Side-chain swaps in a minibinder against a clostridial PC4 domain protein

The target was the transcriptional coactivator p15 (PC4) C-terminal domain-containing protein from Clostridia.

Target sequence: MVVKNGEITKTFGVISEGKWNKEVNLISWNGRKEQIDIRGWNDTHTECAKGVVLSLEEAKALRDILNGMEL

Starting minibinder sequence: MTEEELDEALANAAPLFKAVRIAAKVAKKEGKKPTVEAVAKALAKLQKENPDEVDDPVSKEIANNPDDPKVLEKFKKILKKLKKILKKILKE

The two are predicted to dock like this:
Amino acid sequence: MVVKNGEITKTFGVISEGKWNKEVNLISWNGRKEQIDIRGWNDTHTECAKGVVLSLEEAKALRDILNGMEL
Amino acid sequence: MTEEELDEALANAAPLFKAVRIAAKVAKKEGKKPTVEAVAKALAKLQKENPDEVDDPVSKEIANNPDDPKVLEKFKKILKKLKKILKKILKE
């Protein structure tokens, strides 16, 4: 699935639904090594909002912060 | 990766994740666990300082209502889902 030079290579899940469905995916931007990507998508994956790209180390850090939270 | 390098990487991140990092740093200094309310308050502060950075509907709802129990419960569910997904990704 390719949108604006980005290819979604794997979908991990949806964390928020609405006008944009905020998804956690593995995306290759501009043919680069795939990275963890969190951003909103429309239902057809033809448009996306601004998001964040996380390195493996950043994802580990975020996981650790969330693990330490009172949830 | 150092704390400063992580802070710089998350400075370009979505405001939600910047707020998570800010709340975690404050809680660590106080010897406490970060709470969903602390993250929501950090997001509200970010919105006040830089309104254009908090531009998605979910972040705006949280930032505008950081003390509303219904909003905080919705936000808690989002963070729980993110945690579960990251744990699955990082086990592989």

All structures and outcomes were computed rather than measured, with each effect judged by comparing predicted interfaces.

1. The first mutant paired K76Q with K87G in binder helix 5. K76 had rested on target L71, while K87 had touched target R63 and hydrogen-bonded to N67. The predicted outcome was essentially no change in affinity, and the starting design remained the parent sequence. Q76 still reached target L71, but G87 made no stable contact, which suggested that the hydrogen bond was dispensable.

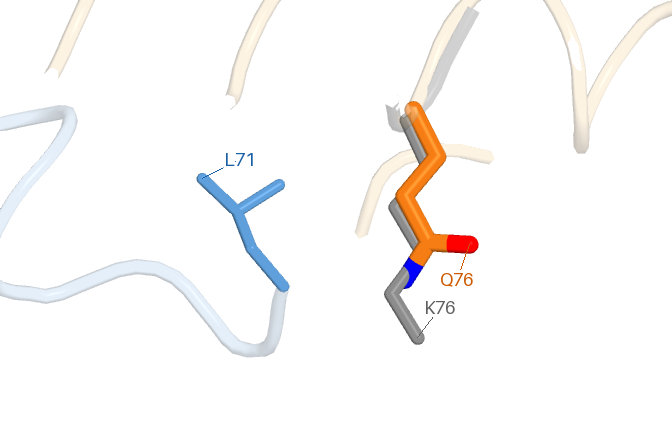
K76Q beside target L71, with the old side chain in gray, the new one in orange and the target in blue. Here and below, any dashes link polar atoms that lie close in one sampled model; the discussion ignores those that don't recur across predictions.

2. E73K reversed the charge of a helix 5 residue that had no lasting target contact. The variant was predicted to be about as good a binder as the parent sequence, which was kept. The lysine found no partner either, so charge here probably mattered little.

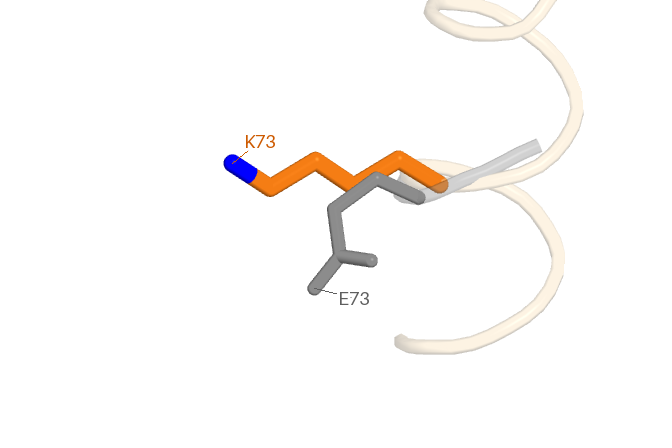
E73K, with no target residue near enough to draw.

3. L82Q replaced a helix 5 leucine that had packed against target I15 and L66. In this variant, the modelled association was weaker than in the parent sequence, and the swap was dropped. Glutamine kept the I15 contact, but both it and binder L79 lost target L66. A polar amide was probably a poor match for this hydrophobic patch, where it would shed water without gaining hydrogen bonds.

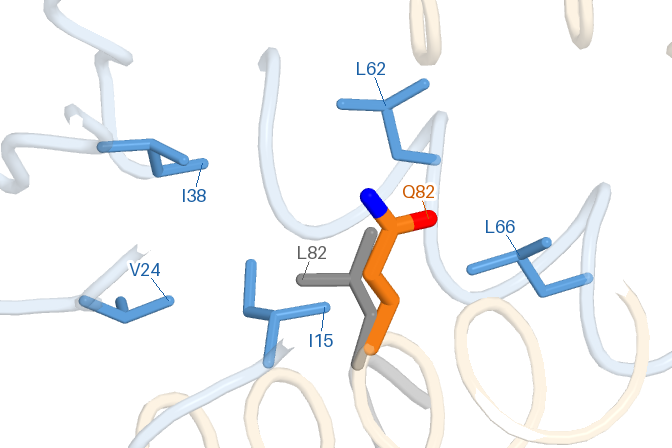
L82Q among target I15, V24, I38, L62 and L66.

4. K18R altered a helix 2 lysine that had not engaged the target. The swap was expected to leave the binder about as potent as the parent sequence and was not adopted. Arginine carried the same charge and likewise stayed free. Binder M1 and L6 came away from target E58, apparently at little cost.

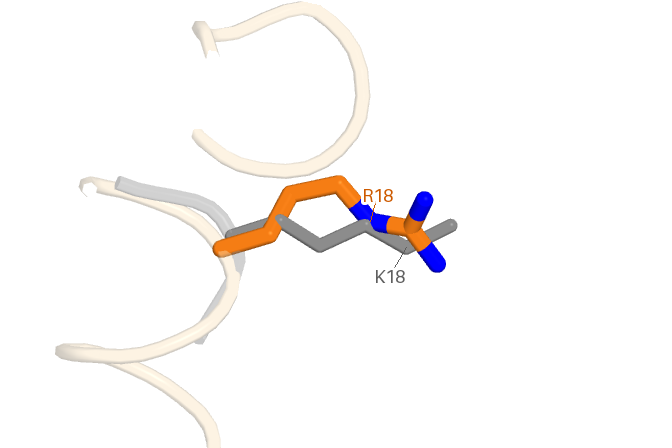
K18R, with no target residue in drawing range.

5. L10M changed a helix 1 leucine that had only grazed target L54. The computed result was no appreciable change in affinity, so the parent sequence stood. Methionine held no steady contact, and there had probably been little to lose.

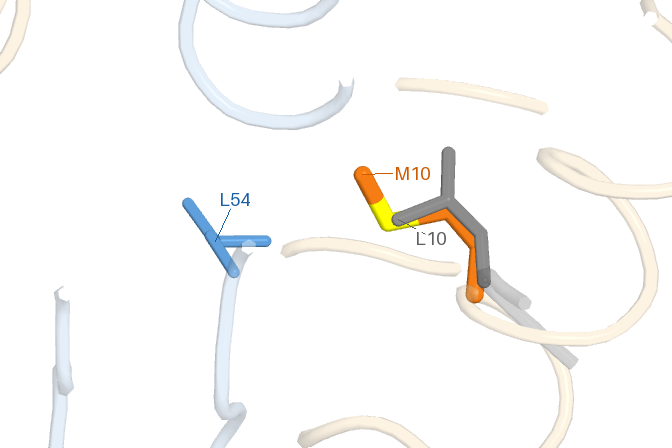
L10M near target L54.

6. V20I in helix 2 came with V36L in helix 3. V20 had leaned on target I65, and V36 had brushed target M69, E70 and L71. The variant was modelled as roughly the equal of the parent sequence, which was retained. I20 only skimmed target L62, I65 and L66, and L36 only skimmed M69, so the extra hydrophobic bulk seemed to bring no tighter fit.

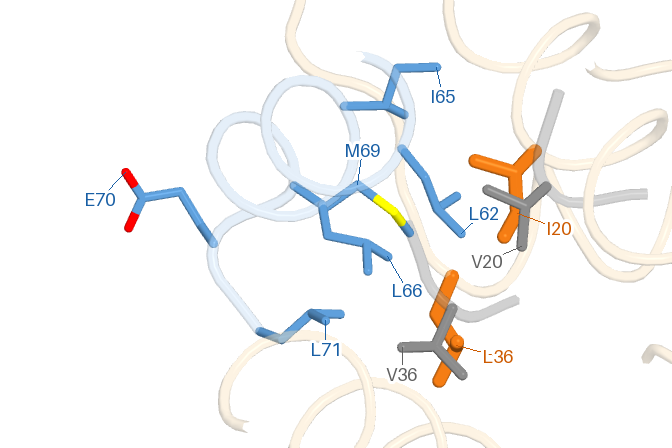
V20I and V36L with target L62, I65, L66, M69, E70 and L71.

7. A14Q and E53D changed two loop residues. A14 had lightly touched target V52, and E53 had no regular partner on the target. Predicted binding was about as strong as in the parent sequence, and neither swap was kept. Q14 hydrogen-bonded to the backbone of target K50 and lay against G51, while D53 remained free. The new bond may only have repaid the cost of taking the amide out of water.

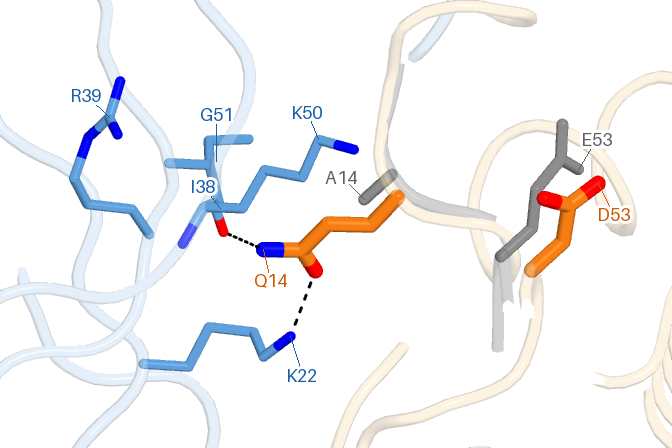
A14Q and E53D with target K22, I38, R39, K50 and G51.

8. This mutant combined L10M with K81W. L10 had grazed target L54, and K81 in helix 5 had lain against target I15. The pair was predicted to make the binder less potent than the parent sequence and was discarded. The binder shifted on the target: M10 met target I38, W81 had no stable contact, and binder P34 lost its backbone hydrogen bond with target E70. Since L10M alone had been neutral, the bulky tryptophan was the likelier cause, by itself or together with the methionine.

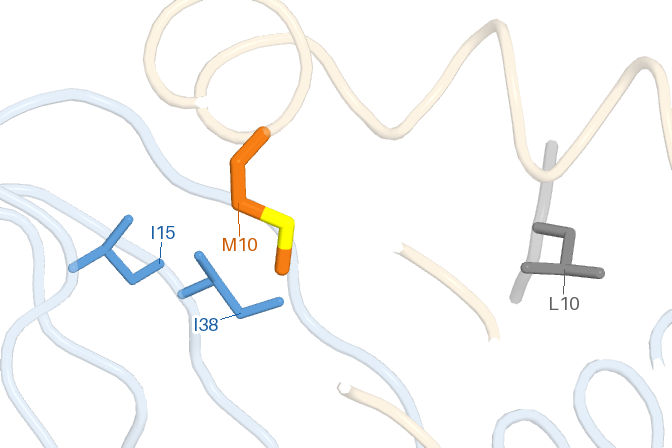
L10M with target I15 and I38, the old binder overlaid on the new pose.

9. K87R replaced the helix 5 lysine that had touched target R63 and hydrogen-bonded to N67. The prediction was for much the same affinity, leaving the parent sequence in place. Arginine reproduced both interactions. As glycine had also been tolerated here, this side chain seemed to contribute little.

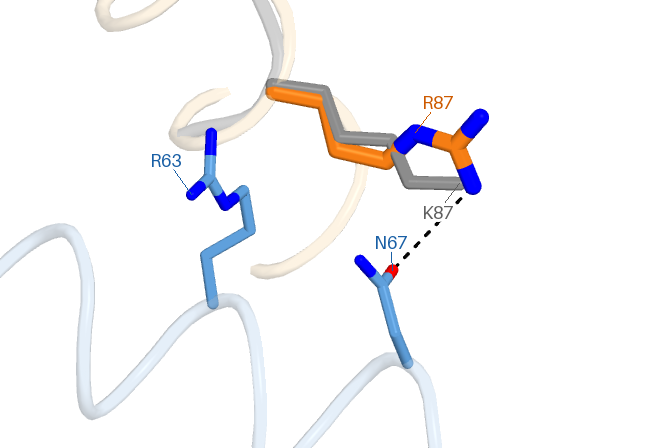
K87R beside target R63 and N67.

10. E8D shortened an acidic helix 1 residue with no persistent target contact. The variant was computed to be about as good a binder as the parent sequence and was not carried forward. Aspartate also stayed clear of the target, so the binding surface was probably little altered.

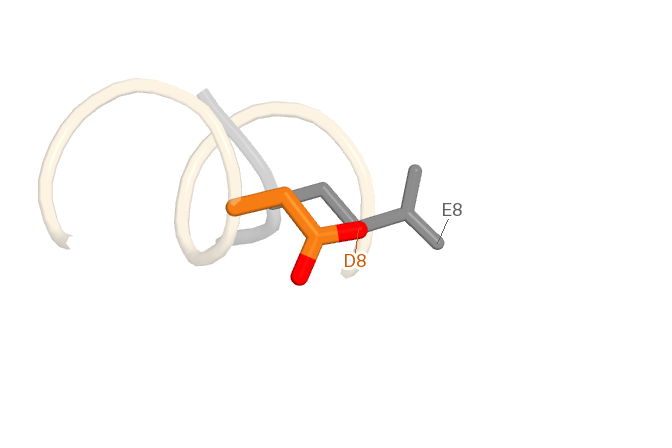
E8D, with no target residue close enough to show.

11. F17I replaced a helix 2 phenylalanine that had nestled against target I38, V52 and L62. The modelled association was about as strong as in the parent sequence, which was kept. Of those partners, isoleucine retained only L62, while binder V39 gained target M69. A sizeable aliphatic side chain apparently sufficed in this setting, despite its shorter reach.

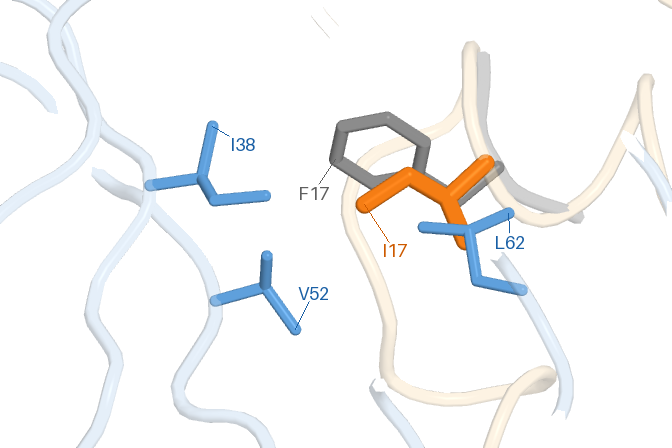
F17I with target I38, V52 and L62.

12. A14S in a loop accompanied I85P in helix 5. A14 had brushed target V52, and I85 had sat against target F12, G13 and V24. The pair was expected to render the binder less potent than the parent sequence and was rejected. S14 packed against V52 and P85 kept F12 and V24, but the G13 contact went, as did those of binder M1 and L6 with target E58. Proline lacks a backbone amide hydrogen and may have distorted the helix, although neither swap was tested alone.

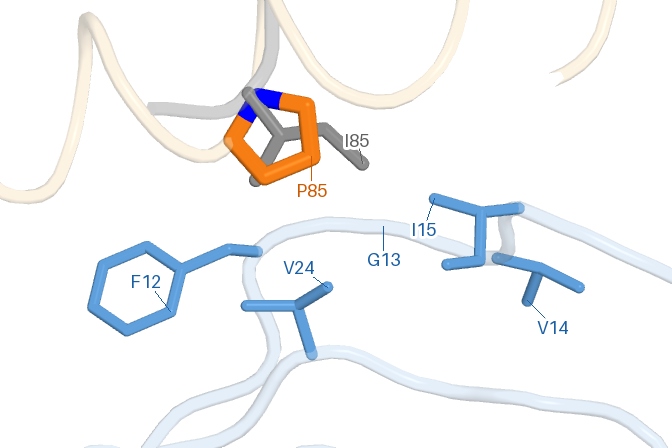
I85P with target F12, G13, V14, I15 and V24.

13. L79I changed a helix 5 leucine that had contacted target L66, M69 and L71. The predicted outcome was no real change in affinity, and the parent sequence stayed. Isoleucine gave up L66 but held M69 and L71, which probably preserved enough hydrophobic packing.

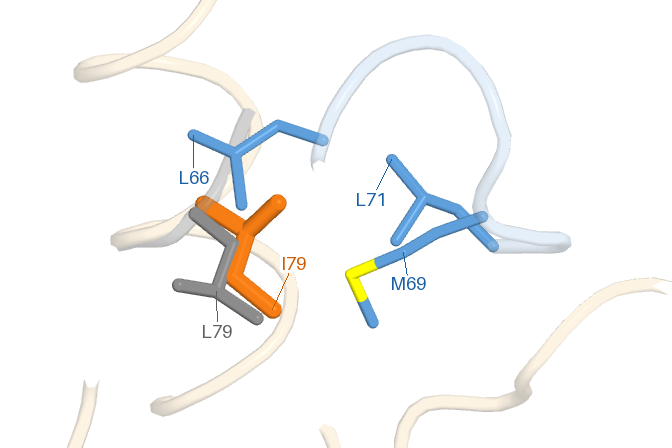
L79I with target L66, M69 and L71.

14. L16M altered a helix 2 leucine that had made no consistent target contact. The variant was predicted to be a far better binder than the parent sequence, and it became the new parent. M16 packed against target K22. Elsewhere, binder A14 formed a backbone-to-backbone hydrogen bond with target G51 and binder K33 reached target E70, although binder V20 left target I65 and binder M1 and L6 left target E58. The longer, flexible methionine may have lain along the lysine's hydrocarbon stem and helped the neighbouring binder loop settle onto the target.

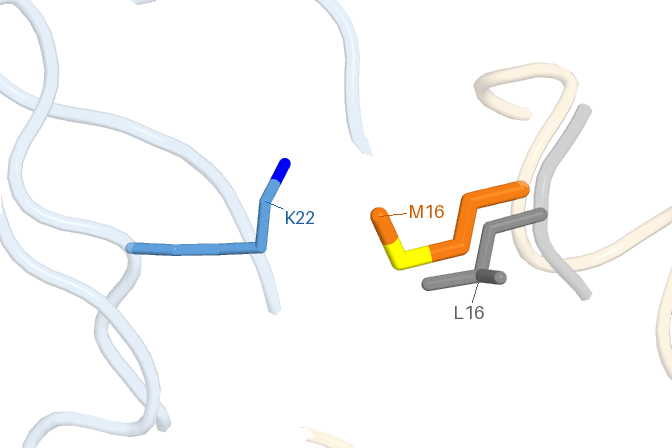
L16M beside target K22.

15. E53R and L86A were made on the L16M parent. Loop residue E53 had just brushed target K50, and L86 in helix 5 had packed against target L62 and R63. Computed binding was far weaker than in the parent sequence, so both swaps were dropped. R53 had no stable partner, A86 kept only R63, and the hydrogen bonds from binder N12 and A14 to target K50 and G51 disappeared. Alanine probably left a hydrophobic gap, but the charge reversal near a target lysine may also have contributed.

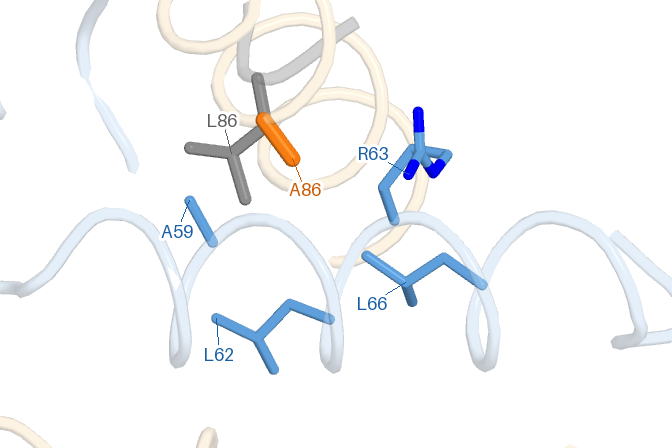
L86A with target A59, L62, R63 and L66.

16. V58E in helix 4 was paired with D67G in a loop, and neither original residue had held a target contact. The swaps were predicted to make the binder more potent than the parent sequence, and both joined L16M in the new parent. The binder's new E58 hydrogen-bonded to target S16 and formed a salt bridge with target K22, while G67 remained free. A carboxylate suits a neighbouring hydroxyl and positive charge, making V58E the more plausible contributor, but its effect was not separated from that of D67G.

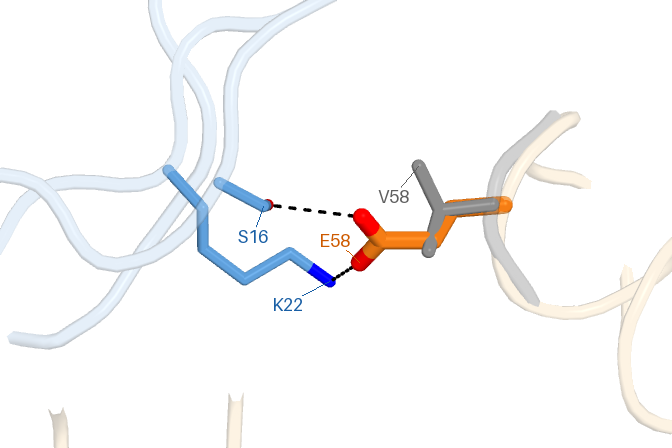
V58E with target S16 and K22.

17. L10I in helix 1 came with F75Y in helix 5. L10 had faintly touched target V52, and F75 had no steady contact with the target. The predicted outcome was a large loss of affinity, and the parent sequence was retained. Neither new residue engaged the target. Binder P57 lost target K19, and binder E92 gained a salt bridge with target R63. These contacts did not explain the size of the loss, though either swap might have disturbed the binder's own packing.

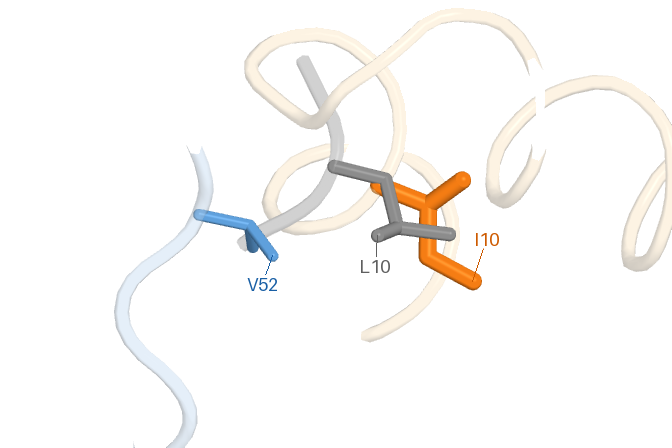
L10I near target V52.

18. This mutant carried N12Q and F17V. Loop residue N12 had made a backbone hydrogen bond to target K50, and F17 in helix 2 had covered target I38 and V52. The variant was modelled as a far worse binder than the parent sequence and was set aside. Q12 lost the bond and merely grazed target G51, V17 touched target V52 and L62, and helix 1 lost contacts with target E58 and A61. Isoleucine at position 17 had given up I38 harmlessly in an earlier parent, so the cause may have been valine's smaller size, the altered loop, or a greater need for phenylalanine in this parent.

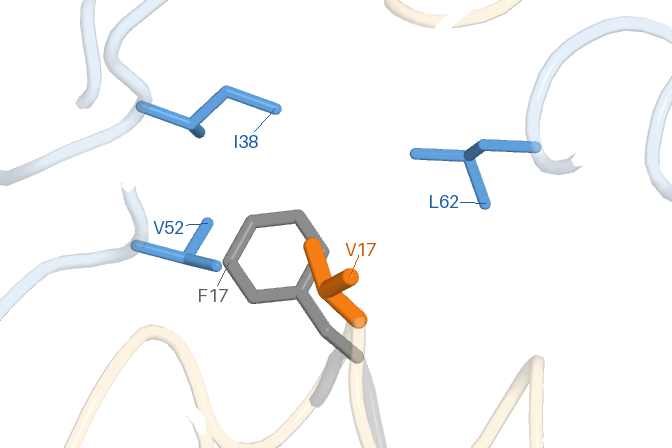
F17V with target I38, V52 and L62.

19. N12S was combined with K83L. N12 had bonded to target K50, while K83 in helix 5 had stretched across target L66, N67 and L71. Predicted binding was weaker than in the parent sequence, and neither swap was adopted. S12 only brushed target K50 and G51, and L83 kept L66 and N67 but traded L71 for target R63. Both mutants at position 12 lost the K50 bond, hinting that asparagine supported the loop's shape, although each carried a second swap.

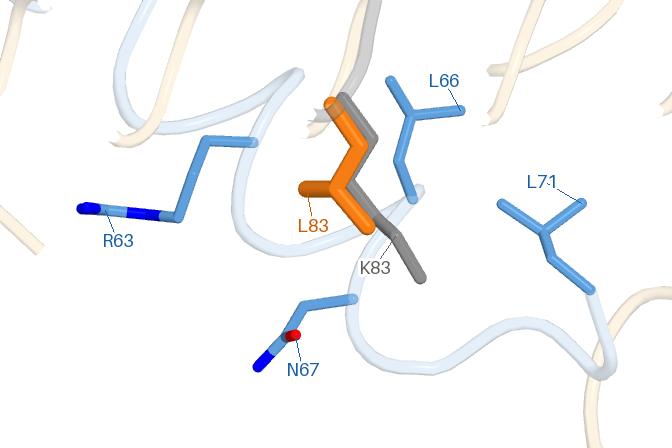
K83L with target R63, L66, N67 and L71.

The best design overall was mutant 16, which carried L16M, V58E and D67G. It was predicted to bind far better than the starting design, and its interface was modelled with confidence.

Final sequence: MTEEELDEALANAAPMFKAVRIAAKVAKKEGKKPTVEAVAKALAKLQKENPDEVDDPESKEIANNPGDPKVLEKFKKILKKLKKILKKILKE

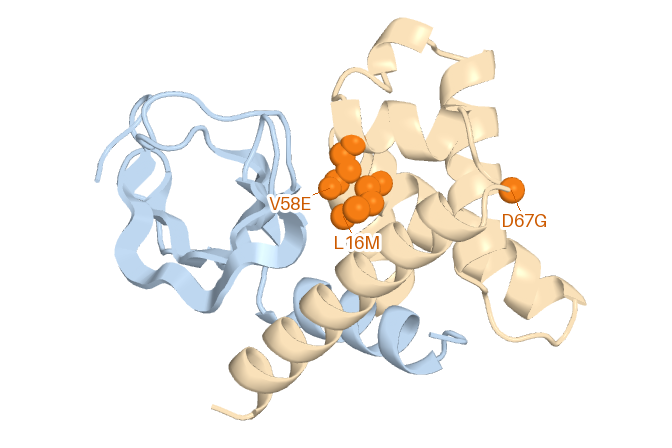
The final complex, with the target in pale blue, the binder in pale orange and the side chains of L16M, V58E and D67G as orange spheres.

Against this target, the predictions favored a hydrophobic face on binder helix 5, where I78, L79, L82, I85, L86, I89 and L90 covered a surface that included target F12, I15, V24, L62, L66 and M69. Large aliphatic side chains seemed most important at binder positions 82, 85 and 86. Position 79 accepted isoleucine, and positions 73, 76 and 87 tolerated changes of charge. In helix 2, position 17 was best left large and hydrophobic.

The predicted gains centred on target K22. Methionine at binder position 16 gave the only gain traced to a single swap, although its direct K22 contact did not persist in the final model. Glutamate at binder position 58, introduced alongside G67, paired with target K22 and S16. The predictions also favored keeping the backbone hydrogen bonds from binder N12 and A14 to target K50 and G51.

The clearest thing to avoid was a polar side chain such as glutamine at binder position 82. On the less certain evidence of paired swaps, the predictions also disfavored tryptophan at 81, proline at 85, alanine at 86, valine at 17, replacement of N12, and L10I together with F75Y.